Student: How does a nanobody grip a site that mixes aromatic rings, positive charges and exposed loop backbone? That is the problem posed by Staphylococcus aureus acylphosphatase.

The target: MRHIHLQVFGRVQGVGFRYFTQRIAMNYNIVGTVQNVDDYVEIYAQGDDADIERFIQGVIEGASPASNVTSHQLEELELNQKLSDFRSI

The starting nanobody: QVQLQESGGGLVQAGGSLRLSCAASGFIFSNSIMGWYRQAPGKEREFVAAINSGGTTPYADSVKGRFTISRDNAKNTVYLQMNSLKPEDTAVYYCAALVINPYGVSHYWGQGTQVTVSS

Here is the predicted structure of the unmutated complex.
């Protein structure tokens, strides 16, 4: 079980990125959030080790068909057992 | 292999309507996330709408209330009903698919169909 903070940069807004991120998260049983912050996308995600790895890869390779992720920052967080869904905010 | 083929584009007067279709093959359509994007001359490709097998169907703010995305899983086809068309809707419209595999996420594009809205 891992809990992560992920920031993605590039062409990631106006391309449906949050919607597709949420769909990928639901497919891999990830809980957390996705939101637009300034010119990047901020993600909090928690799930089993294999699922989190697949989720991170799906996002940084471009969650949306029209997106282009040019860089990212990833930080490990303490687990939060109160998380229960994946929300686009 | 994967194929997405758009149809239904054309020339229409402002206030008019068009219905775009995208026929899909080469993947399990019922589990895919389908979308429409558009690219106007001199602009980057922008999001229009998306639809999955269930859940919400997001729209770009510029098209909310005028465009409707839908899907027919029996025909492996996604549609975009475009009503109250404006000259600023003039673009090449692209069908896109997002397919989630055990190994990752794959994206596919159609060839595009031209929509021209005259004033």

Tutor: It has to cover greasy surface while leaving polar groups with partners. All structures and binding changes here are computed, and none is confirmed by measurement. Numbering runs sequentially along each chain.

Student: The first step takes binder Ile33 to Gln in CDR1 and Gly55 to Trp in CDR2. Ile33 rests on target Phe20 and Arg23, while Gly55 grazes that arginine. What happens?

Tutor: The pair comes out behind in the prediction. Gln33 adds a hydrogen bond to target Tyr19, but binder Asn52 and Thr56 lose theirs, and Trp55 finds no steady partner. CDR2 may be displaced.

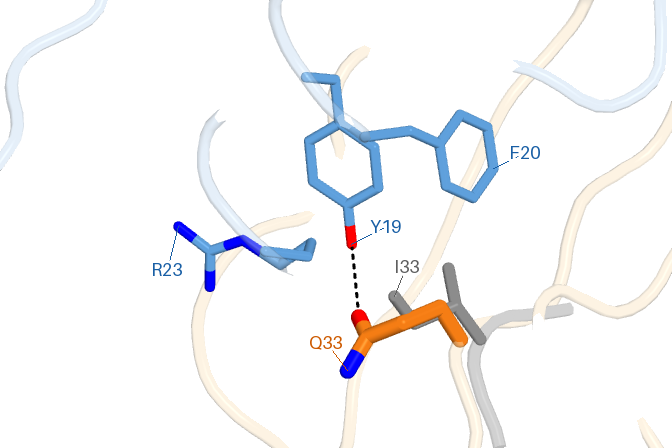
Ile33 to Gln beside target Tyr19, Phe20 and Arg23, with the old side chain gray, the new orange and the target blue. The close-ups each come from a single predicted structure, whose polar contacts are dashed; a bond that most other predictions lack is treated as absent in the text.

Student: What about Ile51 to Phe and Thr56 to Glu, in CDR2? Ile51 brushes target Tyr19, with which Thr56 makes a backbone hydrogen bond.

Tutor: The prediction puts this behind too. Phe51 gains a backbone bond to that tyrosine, but Glu56 loses steady contact and binder Asn52 loses its bond, apparently a poor trade.

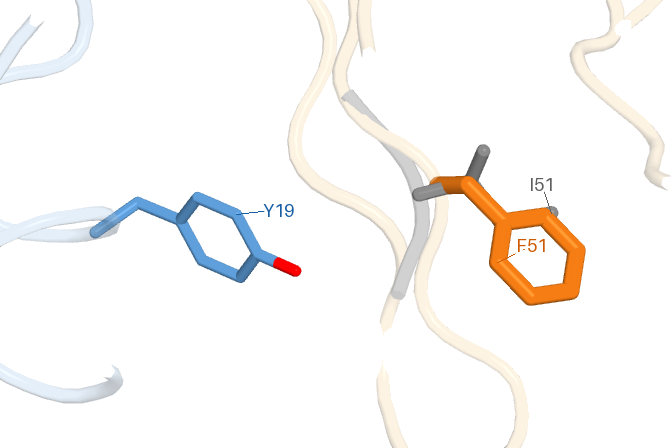
Ile51 to Phe, with target Tyr19.

Student: And Ile33 to Val, with Pro58 to Asp in CDR2? The isoleucine meets target Phe20 and Arg23, the proline Tyr19.

Tutor: This comes out ahead in the prediction and becomes the parent sequence. Val33 touches all three target residues, and Asp58 stays against Tyr19. The fit around that ring may improve, though neither mutation can be credited alone.

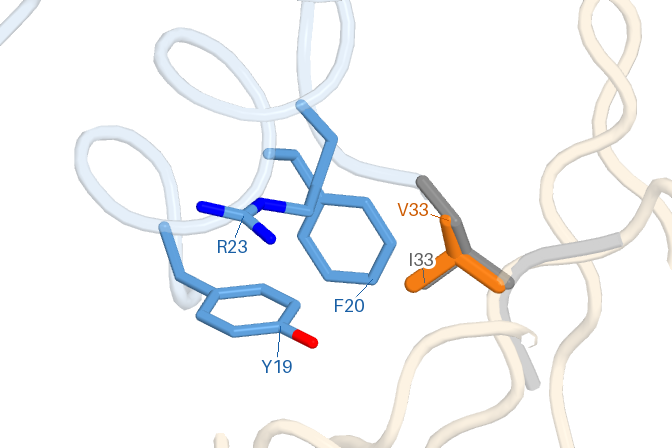
Ile33 to Val, with target Tyr19, Phe20 and Arg23.

Student: Suppose we take Asp58 to Trp, against target Tyr19, and CDR3's Pro102 to Asp, at the fringe of target Arg54?

Tutor: That falls far behind in the prediction. Trp58 additionally reaches target Arg18, and Asp102 makes a backbone bond with Arg54, so the contacts don't explain the loss.

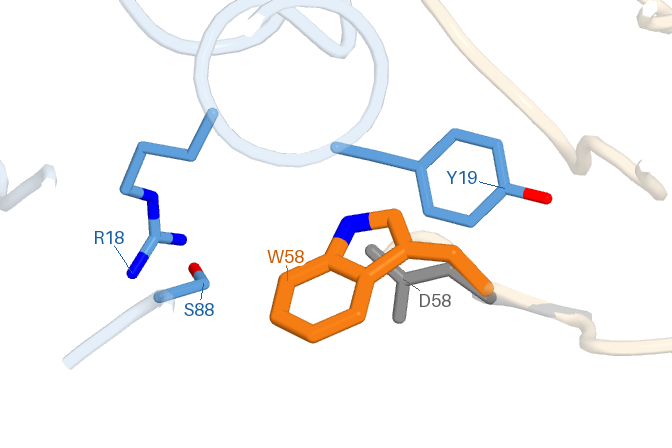
Asp58 to Trp, with target Arg18, Tyr19 and Ser88.

Student: Does Ser53 to Gly matter? That CDR2 serine has no steady target contact.

Tutor: It comes out level, and the parent sequence stays. Glycine finds no partner either, which probably explains the tolerance.

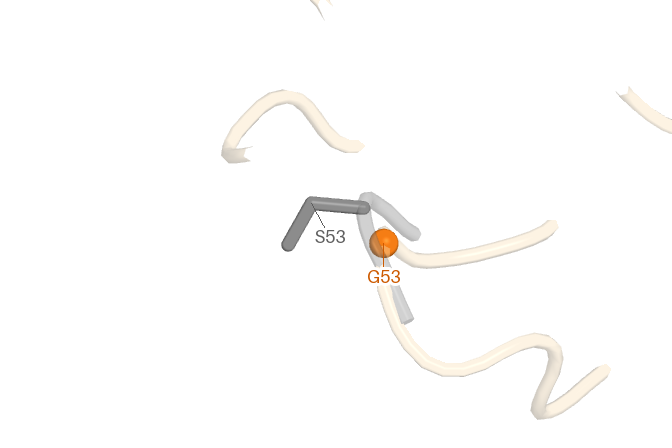
Ser53 to Gly, with no target residue close enough to draw.

Student: Next come Asn52 to Asp in CDR2 and Gly104 to Phe in CDR3. Asn52 lies against target Arg23 and has a backbone bond with Tyr19. Gly104 skims target Tyr28.

Tutor: Together they come out ahead in the prediction, and both are kept. Asp52 adds a salt bridge to Arg23, while Phe104 still only skims Tyr28. Charge pairing may contribute, but so may replacing a flexible glycine.

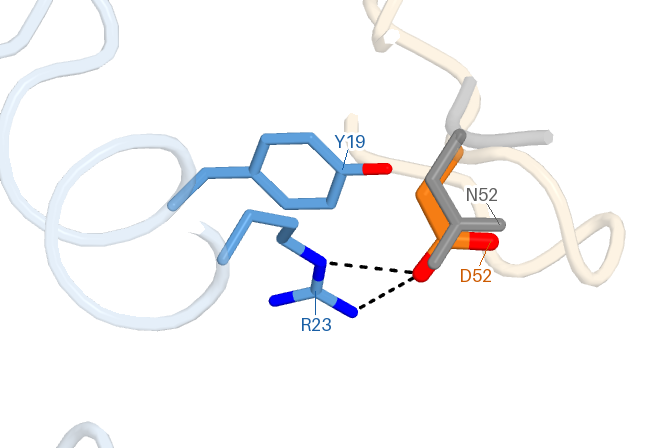
Asn52 to Asp, with target Tyr19 and Arg23.

Student: How about Thr56 to Ser and CDR3's Asn101 to Thr? They make backbone bonds with target Tyr19 and Tyr28, respectively.

Tutor: The prediction is level, so neither is kept. Both bonds survive, plausibly because they depend little on these side chains. A new bond from Ser56 to target Arg23 brings no evident benefit.

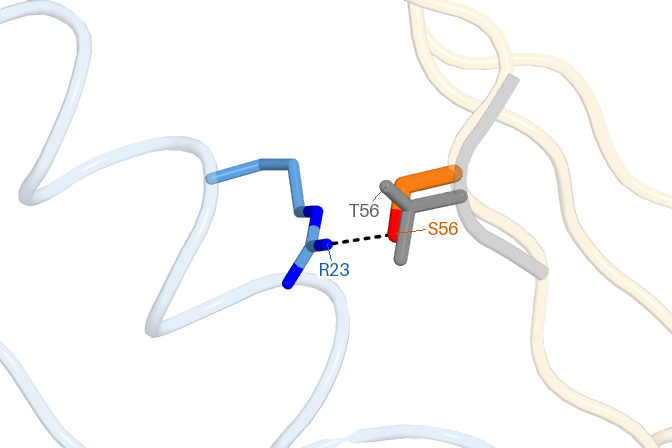
Thr56 to Ser, with target Arg23.

Student: Ala50 in CDR2 nestles against target Tyr19 and Phe20. What does Ala50 to Ile do?

Tutor: It comes out far behind in the prediction. Ile50 touches both rings, but binder Val33 loses contact with Tyr19, and Asp52 and Thr56 lose their backbone bonds to it. The added bulk probably wedges the surfaces apart.

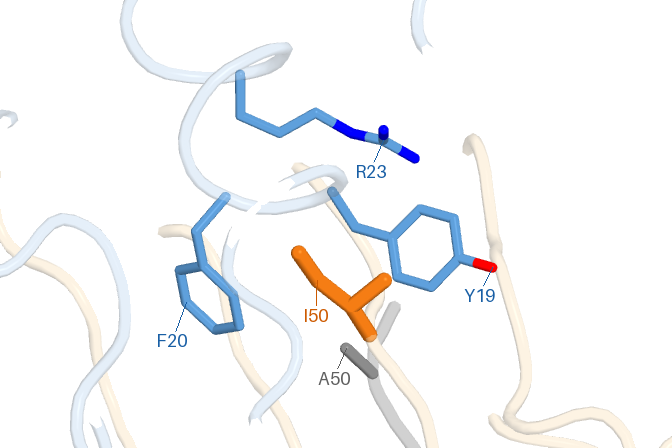
Ala50 to Ile, with target Tyr19, Phe20 and Arg23.

Student: And Ile100 to His, where CDR3 covers target Ile24, Asn27 and Tyr28?

Tutor: That is a predicted tie, so Ile100 stays. Histidine gives up Tyr28 and hydrogen bonds to Asn27, changes that may cancel.

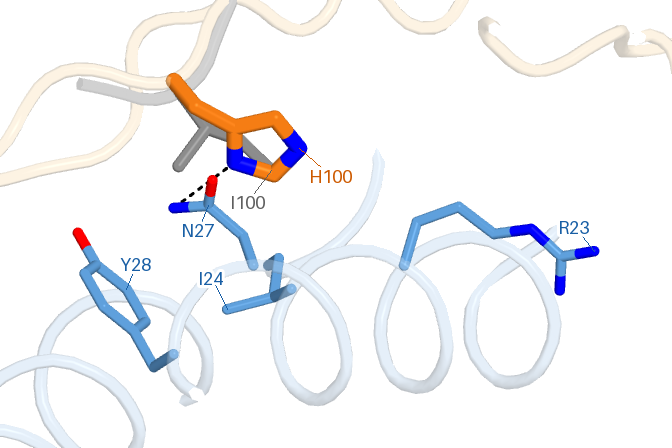
Ile100 to His, with target Arg23, Ile24, Asn27 and Tyr28.

Student: This step pairs Asp58 to Val with His107 to Gln in CDR3. Asp58 touches target Tyr19. His107 bonds to the backbone of target Gly62 and Ala63 and lies along Gly62, Ser64 and Pro65.

Tutor: It probably comes out behind in the prediction. Val58 still touches Tyr19, but Gln107 keeps only the Gly62 bond and Pro65 contact. Thinner coverage of that loop could be responsible, as could losing the aspartate.

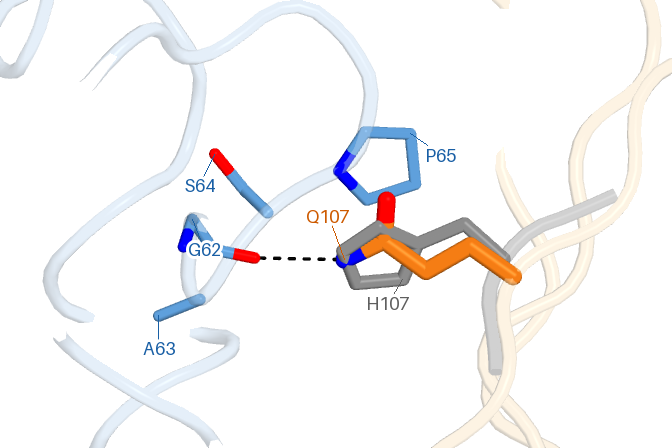
His107 to Gln, with target Gly62, Ala63, Ser64 and Pro65.

Student: What if Asp58 to Val accompanies Ala50 to Val? Both old residues touch target Tyr19, and the alanine also meets Phe20.

Tutor: The prediction places that far behind. Val50 loses Phe20, and binder Asp52 loses its backbone bond with Tyr19. Crowding at position 50 would match the isoleucine result, though Val58 may share the blame.

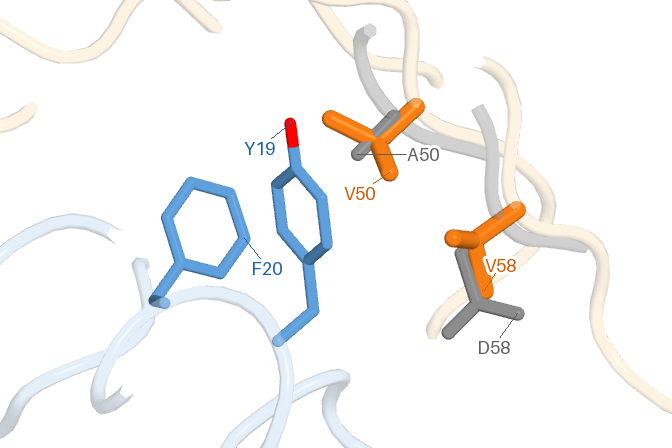
Ala50 to Val and Asp58 to Val, with target Tyr19 and Phe20.

Student: Consider Phe104 to Leu, at the edge of target Tyr28, with His107 to Phe, on the target loop from Gly62 to Pro65.

Tutor: They come out level and are not kept. Leu104 remains peripheral. Phe107 loses histidine's hydrogen bonds but lies along the loop and reaches target Phe20, which perhaps compensates.

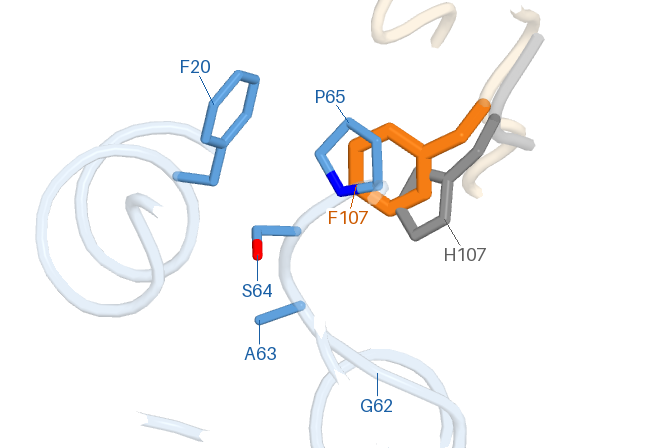
His107 to Phe, with target Phe20 and Gly62 through Pro65.

Student: Asp52 has its salt bridge to target Arg23 and backbone bond with Tyr19. How does Asp52 to Ser fare?

Tutor: About even in the prediction, so Asp52 stays. Serine keeps only the backbone bond, suggesting that the salt bridge is dispensable.

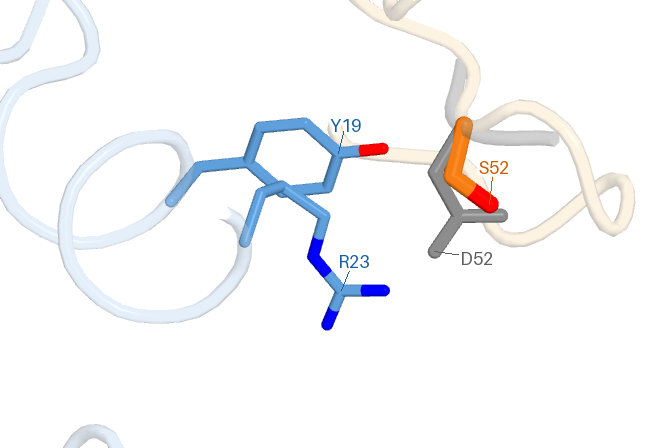
Asp52 to Ser, with target Tyr19 and Arg23.

Student: And Leu98 to Gln, where CDR3 leans on target Phe20?

Tutor: It comes out ahead in the prediction and joins the parent sequence. Gln98 keeps the ring contact and bonds to the backbone of target Ala63. Its methylenes likely cover the ring while its amide satisfies a polar group.

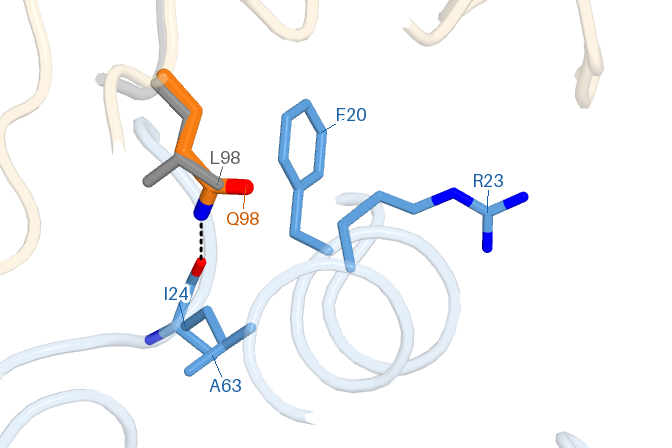
Leu98 to Gln, with target Phe20, Arg23, Ile24 and Ala63.

Student: What of Ile51 to Met with His107 to Phe? Ile51 hardly reaches target Tyr19. His107 now bonds to target Ala63 and lies along Ala63 through Pro65.

Tutor: This lands behind in the prediction. Met51 stays marginal, and Phe107 covers the loop, but both it and binder Gln98 lack the Ala63 bond. Losing that polar pairing may be the cost, although Met51 cannot be excluded.

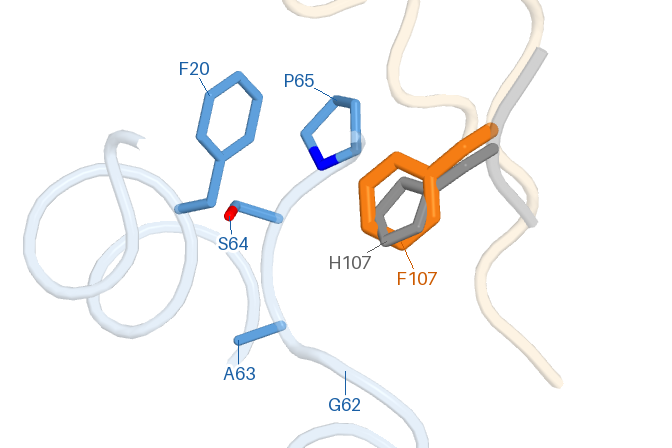
His107 to Phe, beside target Phe20 and Gly62 through Pro65.

Student: And Val33 to Ile with Asn101 to Ser? Val33 touches target Tyr19, Phe20 and Arg23, and Asn101 has its backbone bond with target Tyr28.

Tutor: They come out level, probably because all those contacts persist. The parent sequence stands.

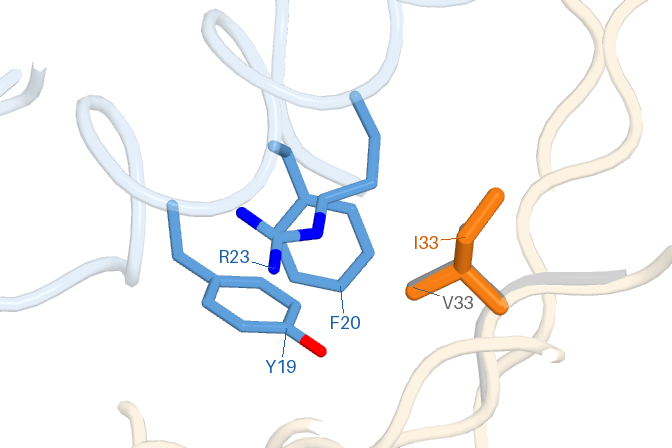
Val33 to Ile, with target Tyr19, Phe20 and Arg23.

Student: Which design is best overall?

Tutor: The one carrying Val33, Asp52, Asp58, Gln98 and Phe104. It comes out far ahead of the start in the prediction, with a confidently modelled interface.

Its sequence: QVQLQESGGGLVQAGGSLRLSCAASGFIFSNSVMGWYRQAPGKEREFVAAIDSGGTTDYADSVKGRFTISRDNAKNTVYLQMNSLKPEDTAVYYCAAQVINPYFVSHYWGQGTQVTVSS

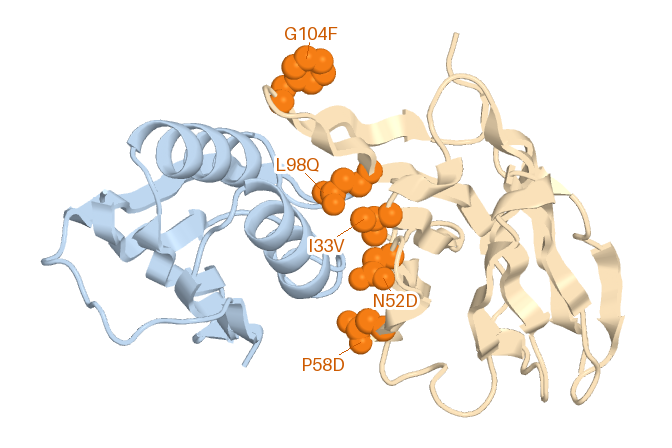
The final complex, target pale blue and binder pale orange, with side chains that differ from the start as orange spheres.

Student: So what does this target want?

Tutor: The predictions favor a close fit around target Tyr19 and Phe20, with a small Ala50, an aliphatic residue at 33, and Gln98 linking ring contact to a backbone hydrogen bond. Binder His107 suits the loop around target Ala63. Asp58 and Phe104 belong to favored pairs, though neither is isolated, while binder positions 52, 53, 100 and 101 tolerate some change.

The unvaried framework carries the rest: Tyr37 and Trp109 on target Pro65 and Ala66, Phe47 on target Val15 and Gly16, and Glu44 paired with target Arg11. Above all, avoid bulk at binder position 50, and be wary of hydrophobic replacements for Asp58 or mutations that strip hydrogen bonds from target Tyr19 and Ala63.